# Fitting a minibinder to an ArsR-type helix-turn-helix protein

The target is an HTH ArsR-type domain-containing protein, possibly a single domain of it.

Target sequence: MAVTALLYKELILATSTSPMSTSTHSANHDTSSDSADFSSIDLAKQMQQASMQASQLLKSLSHPDRLLLLCQLTQGEYCVGELEGLVGVGQPSLSQQLGILRKDELVATRREGKQIYYRIASDDALAVLDLLYQRFCAKTE

Starting binder: SFRRVRREFNRRKSKMSKKKKKQAAKEILTMTKSDFDELYELAKKHGNEEAAAFLKNQESIIELMRFLKKKKQ

Here is the predicted structure of the unmutated complex.
Amino acid sequence: MAVTALLYKELILATSTSPMSTSTHSANHDTSSDSADFSSIDLAKQMQQASMQASQLLKSLSHPDRLLLLCQLTQGEYCVGELEGLVGVGQPSLSQQLGILRKDELVATRREGKQIYYRIASDDALAVLDLLYQRFCAKTE
Amino acid sequence: SFRRVRREFNRRKSKMSKKKKKQAAKEILTMTKSDFDELYELAKKHGNEEAAAFLKNQESIIELMRFLKKKKQ
């Protein structure tokens, strides 16, 4: 309780004094498109590309262990040993699932000494995790 | 976007000792809606919309994590 609550409070204060770009006007993205000159071919290509991107993201998220790993990685950067203890996914499956997440660019890595640390790297994944909460968990509140 | 807030969060977490990181991992699963509401109001008091969005995303994902851990048997 105290460690986590203090961390969040300090974070709020520290980021409130930084010049954060575009903290306002997020609701007025409604640019009317008077230049609706998309060809039917260009629209079809955009739909196919979006379908492929959405499908790949859903495939990456379709494993319960990968969902748990992603949720845990929203709480900080962790090495494999820490994730094994926190999430309860044993080897070799843990390394296999992390490899899939990295290949799909949902997580990124950095080296620190002898350890490799994982972190969340996808805003799309974060948005889907929030949606899953809304659909499966929000009713229990 | 709250990428800058998340980057600062990760930086502060990485400076924690191993013992504090384990303690925080246990504590996060016990945080209540009231705990998050206080933090959210603090962010709004400072006009920090990015931190407020980050906190809402964190709360959602923590609740999802609790749900997923209960299903794993």

The binder's 73 residues form four helices. Helices 1 to 3 gather around the target's first helix, while helix 4 runs past target Cys71, Leu129 and Phe136. Every structure here, and every gain, loss or tie, is a computational estimate rather than a measurement.

Each design is compared with the parent sequence, the best so far. Changed residues are the binder's, and the partners they touch are the target's.

## Along helices 3 and 4

Arg4 lies against Met20, Ser60 hydrogen-bonds to Asp130, and Leu68 touches target Leu67 and Leu68. What do R4E, S60A and L68A do?

Prediction: Computed binding goes down sharply. No reliable pose emerges, so lost polar and hydrophobic contacts are only a possible explanation.

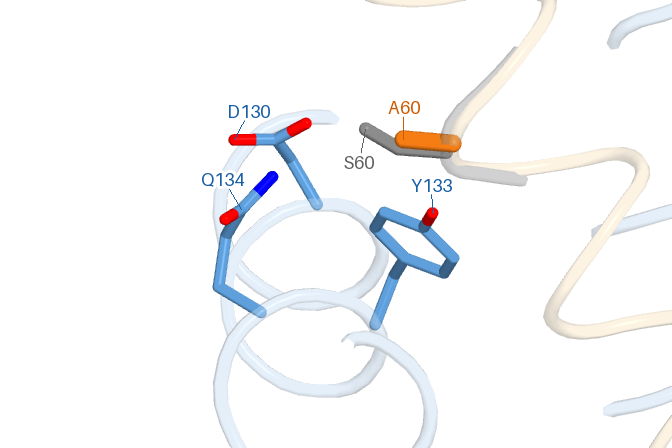
S60A near target Asp130, Tyr133 and Gln134, with the old side chain gray, the new orange and target residues blue. The close-ups each come from a single predicted structure, whose polar contacts are dashed; only those that persist from model to model count as bonds in the text.

Lys18 has no steady partner, Leu42 touches Lys9 and Ile12, and Ile62 meets Gln75. How does a design with K18P, L42F and I62V fare?

Prediction: Predicted affinity rises, and this becomes the parent sequence. Phe42 also reaches Leu13, plausibly covering more hydrophobic surface. Pro18 stays uninvolved and Val62 only grazes Gln75.

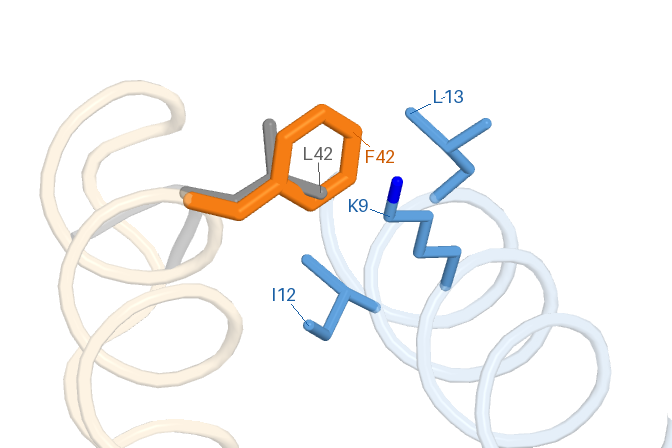
L42F beside target Lys9, Ile12 and Leu13.

Lys21 forms a salt bridge with Glu82, and Leu64 sits among Cys71, Leu129 and Leu132. What follows from K21D and L64E?

Prediction: The pair is predicted to be very damaging. Asp21 loses the bridge and Glu64 leaves both leucines. Acids probably suit neither an acidic neighbor nor a greasy patch.

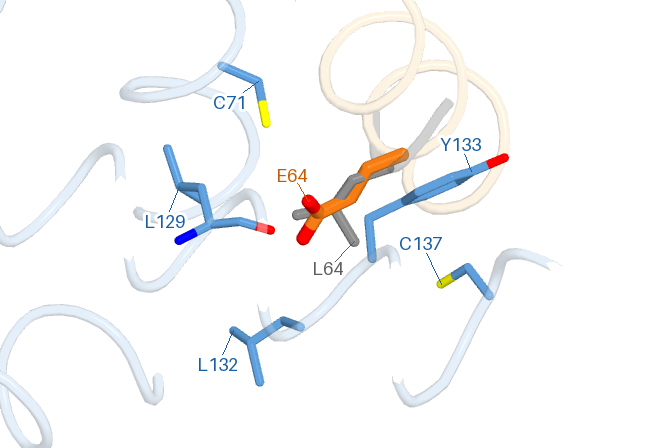
L64E among target Cys71, Leu129, Leu132 and Tyr133.

Phe36 skims Tyr8, while Ser60 bonds to Asp130 beside Tyr133. What about F36W with S60K?

Prediction: This is a better predicted binder and the new parent sequence. Trp36 rests on Tyr8 and Lys60 forms a salt bridge with Asp130. Either the larger ring or the charge pairing could be responsible.

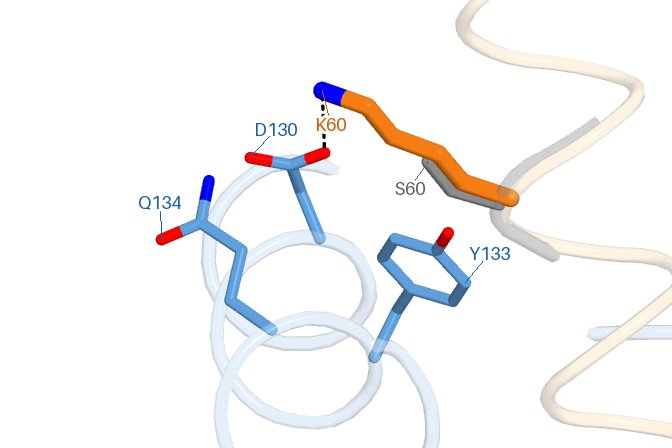
S60K beside target Asp130 and Tyr133.

Leu55 touches Tyr8 and Ile12, and Lys72 pairs with Asp65. How do L55V and K72R affect binding?

Prediction: Computed binding goes up, and both changes join the parent sequence. Arg72 keeps the salt bridge, adds target Leu68 and moves its backbone hydrogen bond from Gly88 to Val87. That may outweigh Val55's looser fit.

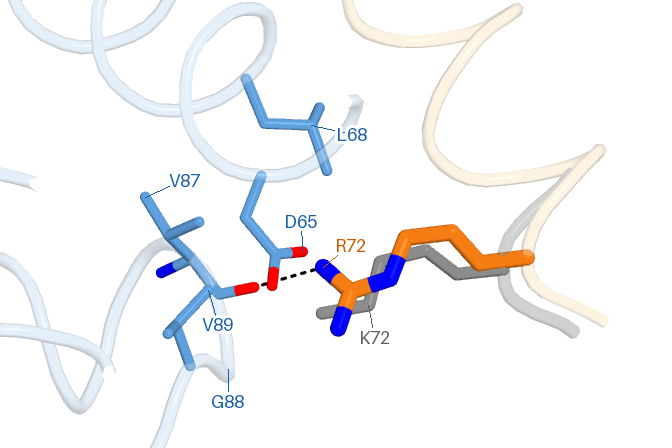
K72R near target Asp65, Leu68, Val87 and Gly88.

## Helix 2 and the middle of helix 4

Ala25 touches Leu86, and Met65 lies on Cys71 and Gln72. What comes of A25Q and M65L?

Prediction: The changes are predicted to be harmless, with no gain, so the parent sequence stays. Gln25 hydrogen-bonds to Gln72 and Tyr78 while Leu65 loses Gln72, perhaps an even trade.

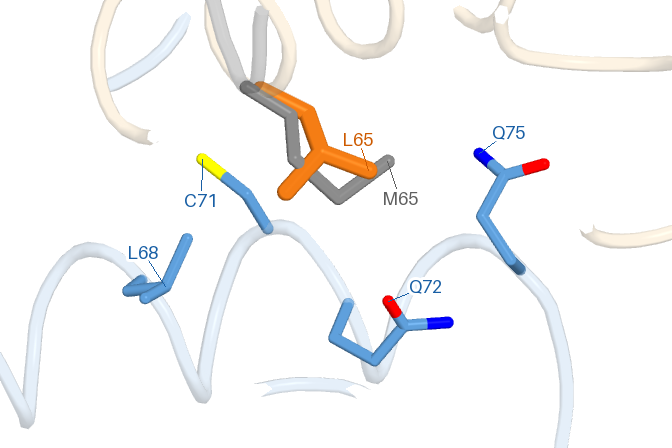
M65L beside target Cys71 and Gln72.

Glu27 hydrogen-bonds to the backbone from Met1 to Thr4, and Phe67 covers Phe136 and Cys137. What happens with E27S and F67L?

Prediction: Predicted affinity falls. Leu67 keeps both partners, but Ser27 holds only Thr4. A carboxylate likely suits the free amide groups at the start of a helix better.

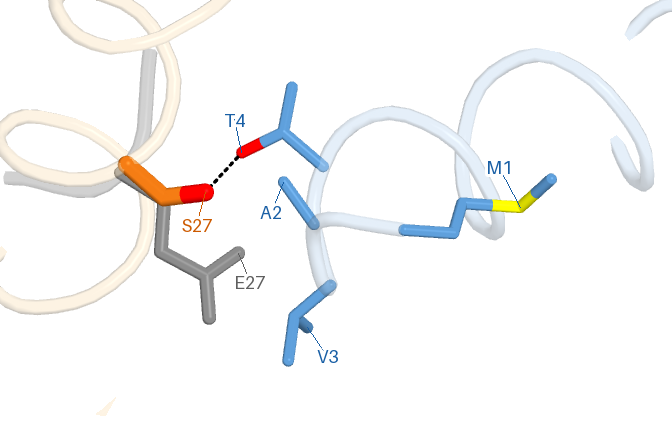
E27S beside target Met1, Ala2, Val3 and Thr4.

Ile61 touches Cys71, Thr74 and Leu129, and Glu63 leans on Tyr133. Where do I61L and E63A lead?

Prediction: Computed binding holds level, and neither change is kept. Leu61 gives up Cys71 and Ala63 still meets Tyr133, suggesting some latitude at both positions.

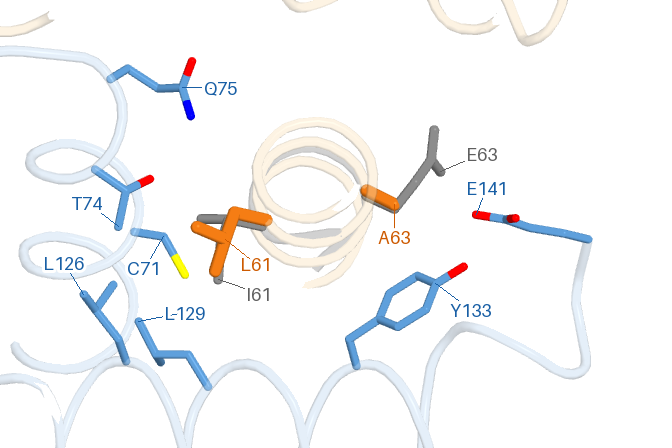
I61L and E63A near target Cys71, Thr74, Leu129 and Tyr133.

## Around the target's first helix and Thr74

Arg6 hydrogen-bonds to the Thr74 backbone, and His46 touches Leu13. What do R6A and H46E bring?

Prediction: The design is a much poorer predicted binder. Ala6 has no steady partner, while Glu46 lies against Ile12 and Leu13. Both the lost bond and an acid on hydrophobic surface may cost.

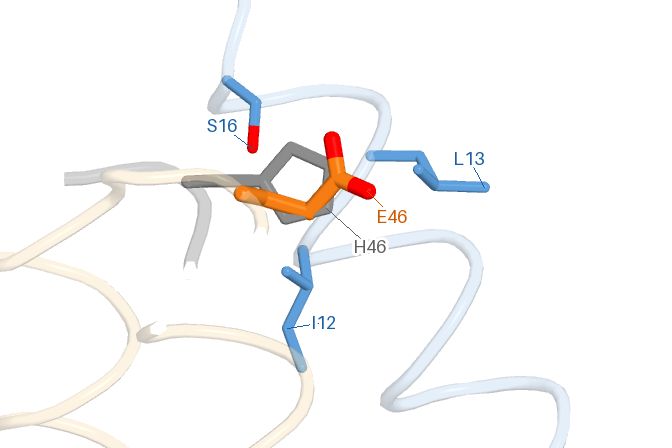
H46E beside target Ile12, Leu13 and Ser16.

Arg6 holds Thr74, Lys21 engages Glu77, Tyr78 and Glu82, and Ile28 brushes Thr4, Tyr8 and Gln75. What results from R6L, K21V and I28P?

Prediction: They are predicted to be harmful. Leu6 and Val21 keep only faint contacts, without their polar bonds. Pro28, still marginal, may also strain helix 2.

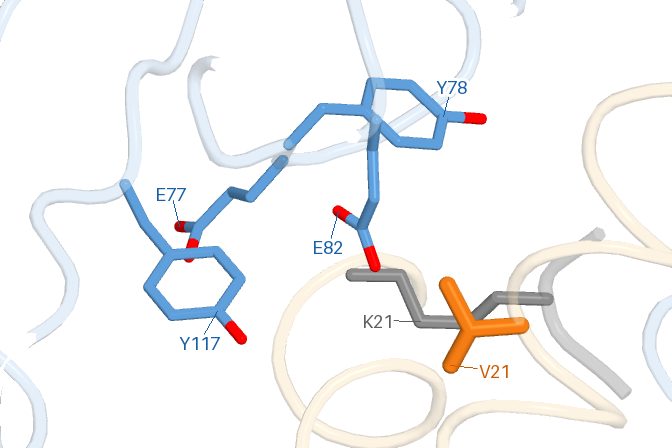
K21V near target Glu77, Tyr78 and Glu82.

Arg4 now has no steady partner, and Phe54 rests on Tyr8 and Leu11. How do R4N and F54V fare?

Prediction: Computed binding goes down. Asn4 grazes Ser23, while Val54 loses both partners, probably being too short to replace the ring.

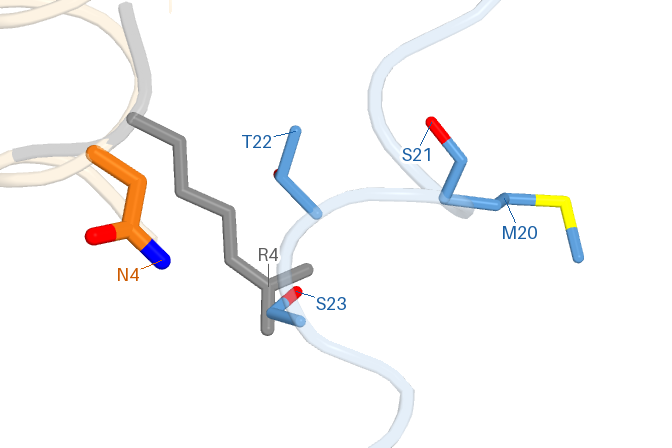
R4N near target Met20 and Ser23.

## The outer edges

Thr30 hardly reaches Met1, and Phe67 covers Phe136 and Cys137. What is the effect of T30I and F67A?

Prediction: This is a poorer predicted binder. Ile30 settles on Met1, apparently too little to offset Ala67 leaving Phe136 and scarcely meeting Cys137.

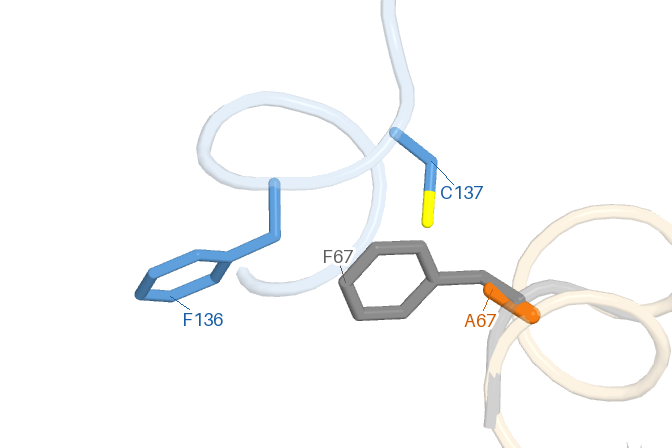
F67A beside target Phe136 and Cys137.

Leu39 touches Tyr8 and Lys9, Val62 skims Gln75, and Arg72 engages Asp65, Leu68 and Val87. What do L39Q, V62L and R72Y do?

Prediction: Predicted affinity falls. Leu62 meets Gln75 more fully, but Gln39 loses Lys9 and Tyr72 touches only Pro64. The missing salt bridge is a likely contributor.

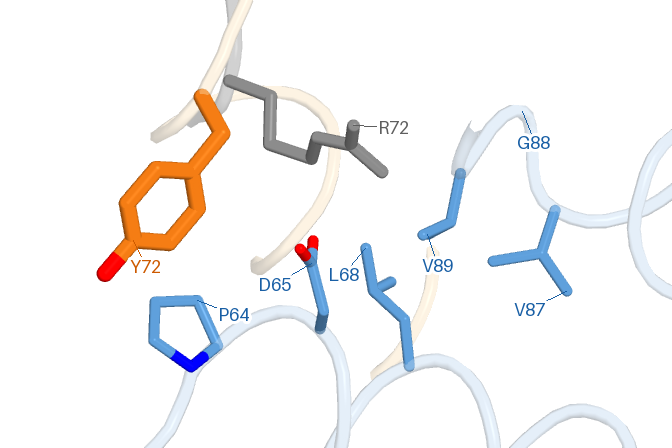
R72Y near target Pro64, Asp65, Leu68 and Val87.

Arg12 pairs with Glu10, and Lys60 with Asp130. What follows from R12Y and K60L?

Prediction: Computed binding drops steeply. Tyr12 lies on Leu7 and Glu10, and Leu60 on Tyr133. Both salt bridges vanish, and nonpolar contact seems a poor substitute.

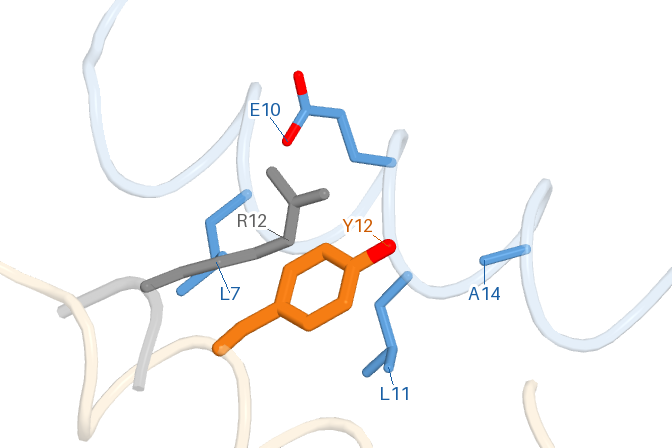
R12Y near target Leu7, Glu10 and Leu11.

## Across the central interface

Asn48 hydrogen-bonds to Ile12, Thr15 and Ser16, while Leu64 touches Cys71, Leu129, Leu132 and Cys137. What about N48M and L64M?

Prediction: The pair is predicted to be highly damaging. Met64 keeps its partners and adds Tyr133. Met48 touches Thr15 and Ser16 but makes none of the hydrogen bonds, the likelier cause.

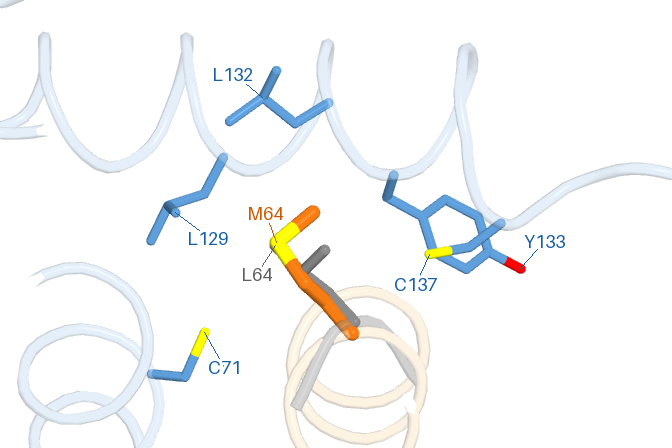
L64M among target Cys71, Leu129, Leu132, Tyr133 and Cys137.

Arg6 bonds to Thr74, and Ile28 lightly touches Thr4, Tyr8 and Gln75. What comes of R6N and I28Y?

Prediction: Predicted affinity falls sharply. Tyr28 gains no firm contact, and Asn6, though polar, appears too short to keep the backbone bond.

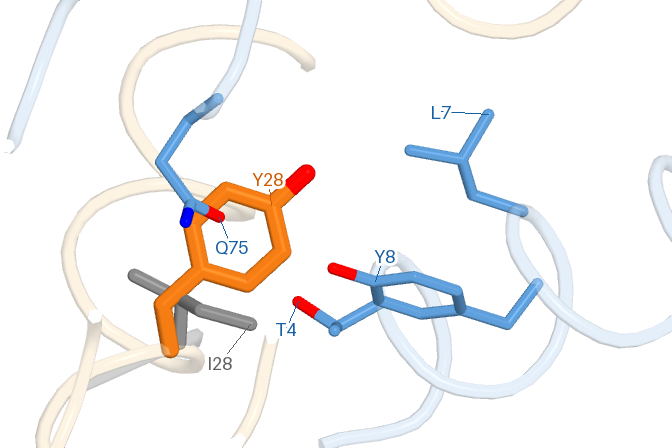
I28Y near target Thr4, Tyr8 and Gln75.

Val5 touches Leu11 and Thr15, and Phe67 covers Phe136 and Cys137. How do V5F and F67R fare?

Prediction: They are predicted to be harmful. Phe5 keeps the same partners. Arg67 hydrogen-bonds to the backbone of Phe136 and Cys137 but no longer stacks against Phe136, possibly a poor exchange.

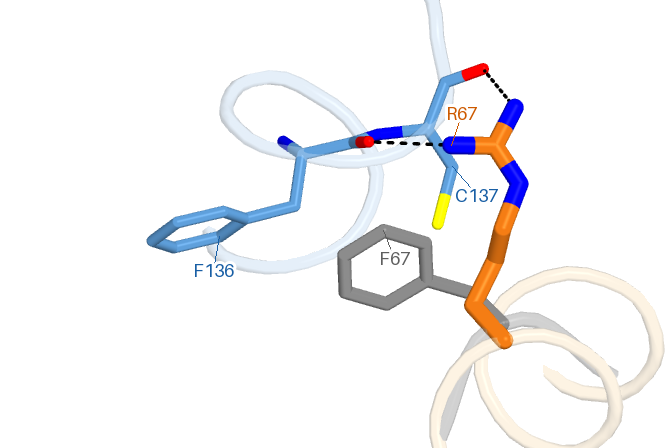
F67R beside target Phe136 and Cys137.

Phe9 meets Leu7, Tyr8, Leu11 and Gln75, and Ile61 meets Cys71, Thr74 and Leu129. What happens with F9L and I61T?

Prediction: Both are predicted to be tolerated, without displacing the parent sequence. Leu9 loses Tyr8 and Thr61 keeps only Thr74. The contacts do not explain why this costs so little.

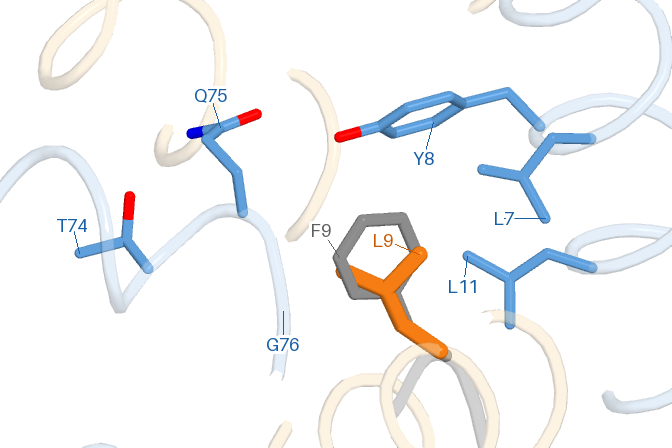
F9L near target Leu7, Tyr8, Leu11 and Gln75.

Ile61 and Met65 share Cys71, and Phe67 covers Phe136 and Cys137. Where do I61F, M65S and F67Y lead?

Prediction: The design is a far poorer predicted binder. Tyr67 keeps its partners, but Cys71 loses two as Phe61 reaches toward Leu126 and Asp130 and Ser65 bonds to Gln75. Binder Arg6 also releases Thr74, perhaps crowded by the new ring.

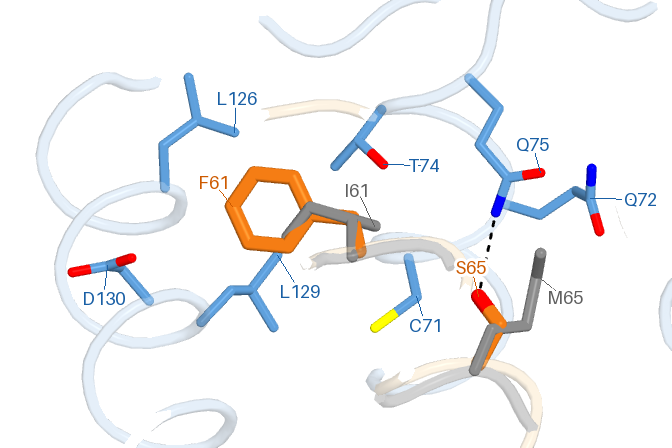
I61F and M65S near target Cys71, Gln75, Leu126 and Asp130.

## What the target wants

The best design carries K18P, F36W, L42F, L55V, S60K, I62V and K72R. Its modelled interface is confident, and its predicted binding is far better than the starting design's.

Final binder: SFRRVRREFNRRKSKMSPKKKKQAAKEILTMTKSDWDELYEFAKKHGNEEAAAFVKNQEKIVELMRFLKKKRQ

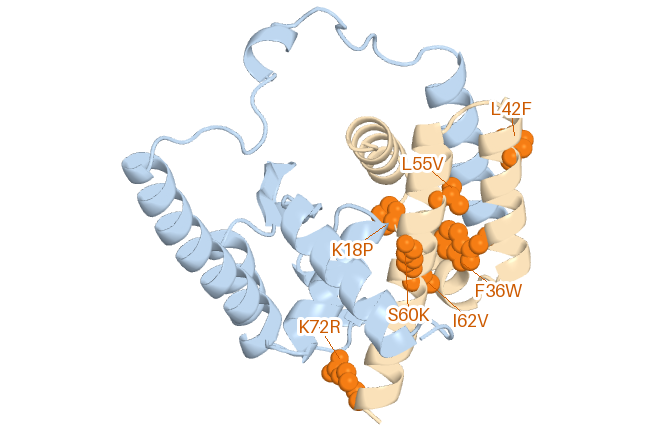
The final complex, with the target pale blue, the binder pale orange and side chains that differ from the start as orange spheres.

Because changes came in groups, each position's role is inferred. The predictions favor aromatic binder residues at 36, 42 and 54 against the target's first helix, with Leu64 and Phe67 on the hydrophobic patch running from target Leu129 to Cys137.

They also favor positive charges at binder positions 12, 21, 60 and 72, facing target Glu10, Glu82, Asp130 and Asp65. Binder Arg6, Glu27 and Asn48 supply hydrogen bonds to the target's backbone that are worth preserving.

Binder positions 9, 25, 61, 63 and 65 accept some substitutions, though the design with a ring at 61 and serine at 65 fares badly. The predictions argue against placing acids on hydrophobic surface, shrinking Phe54 or Phe67, and trading salt bridges or hydrogen bonds for nonpolar contact alone.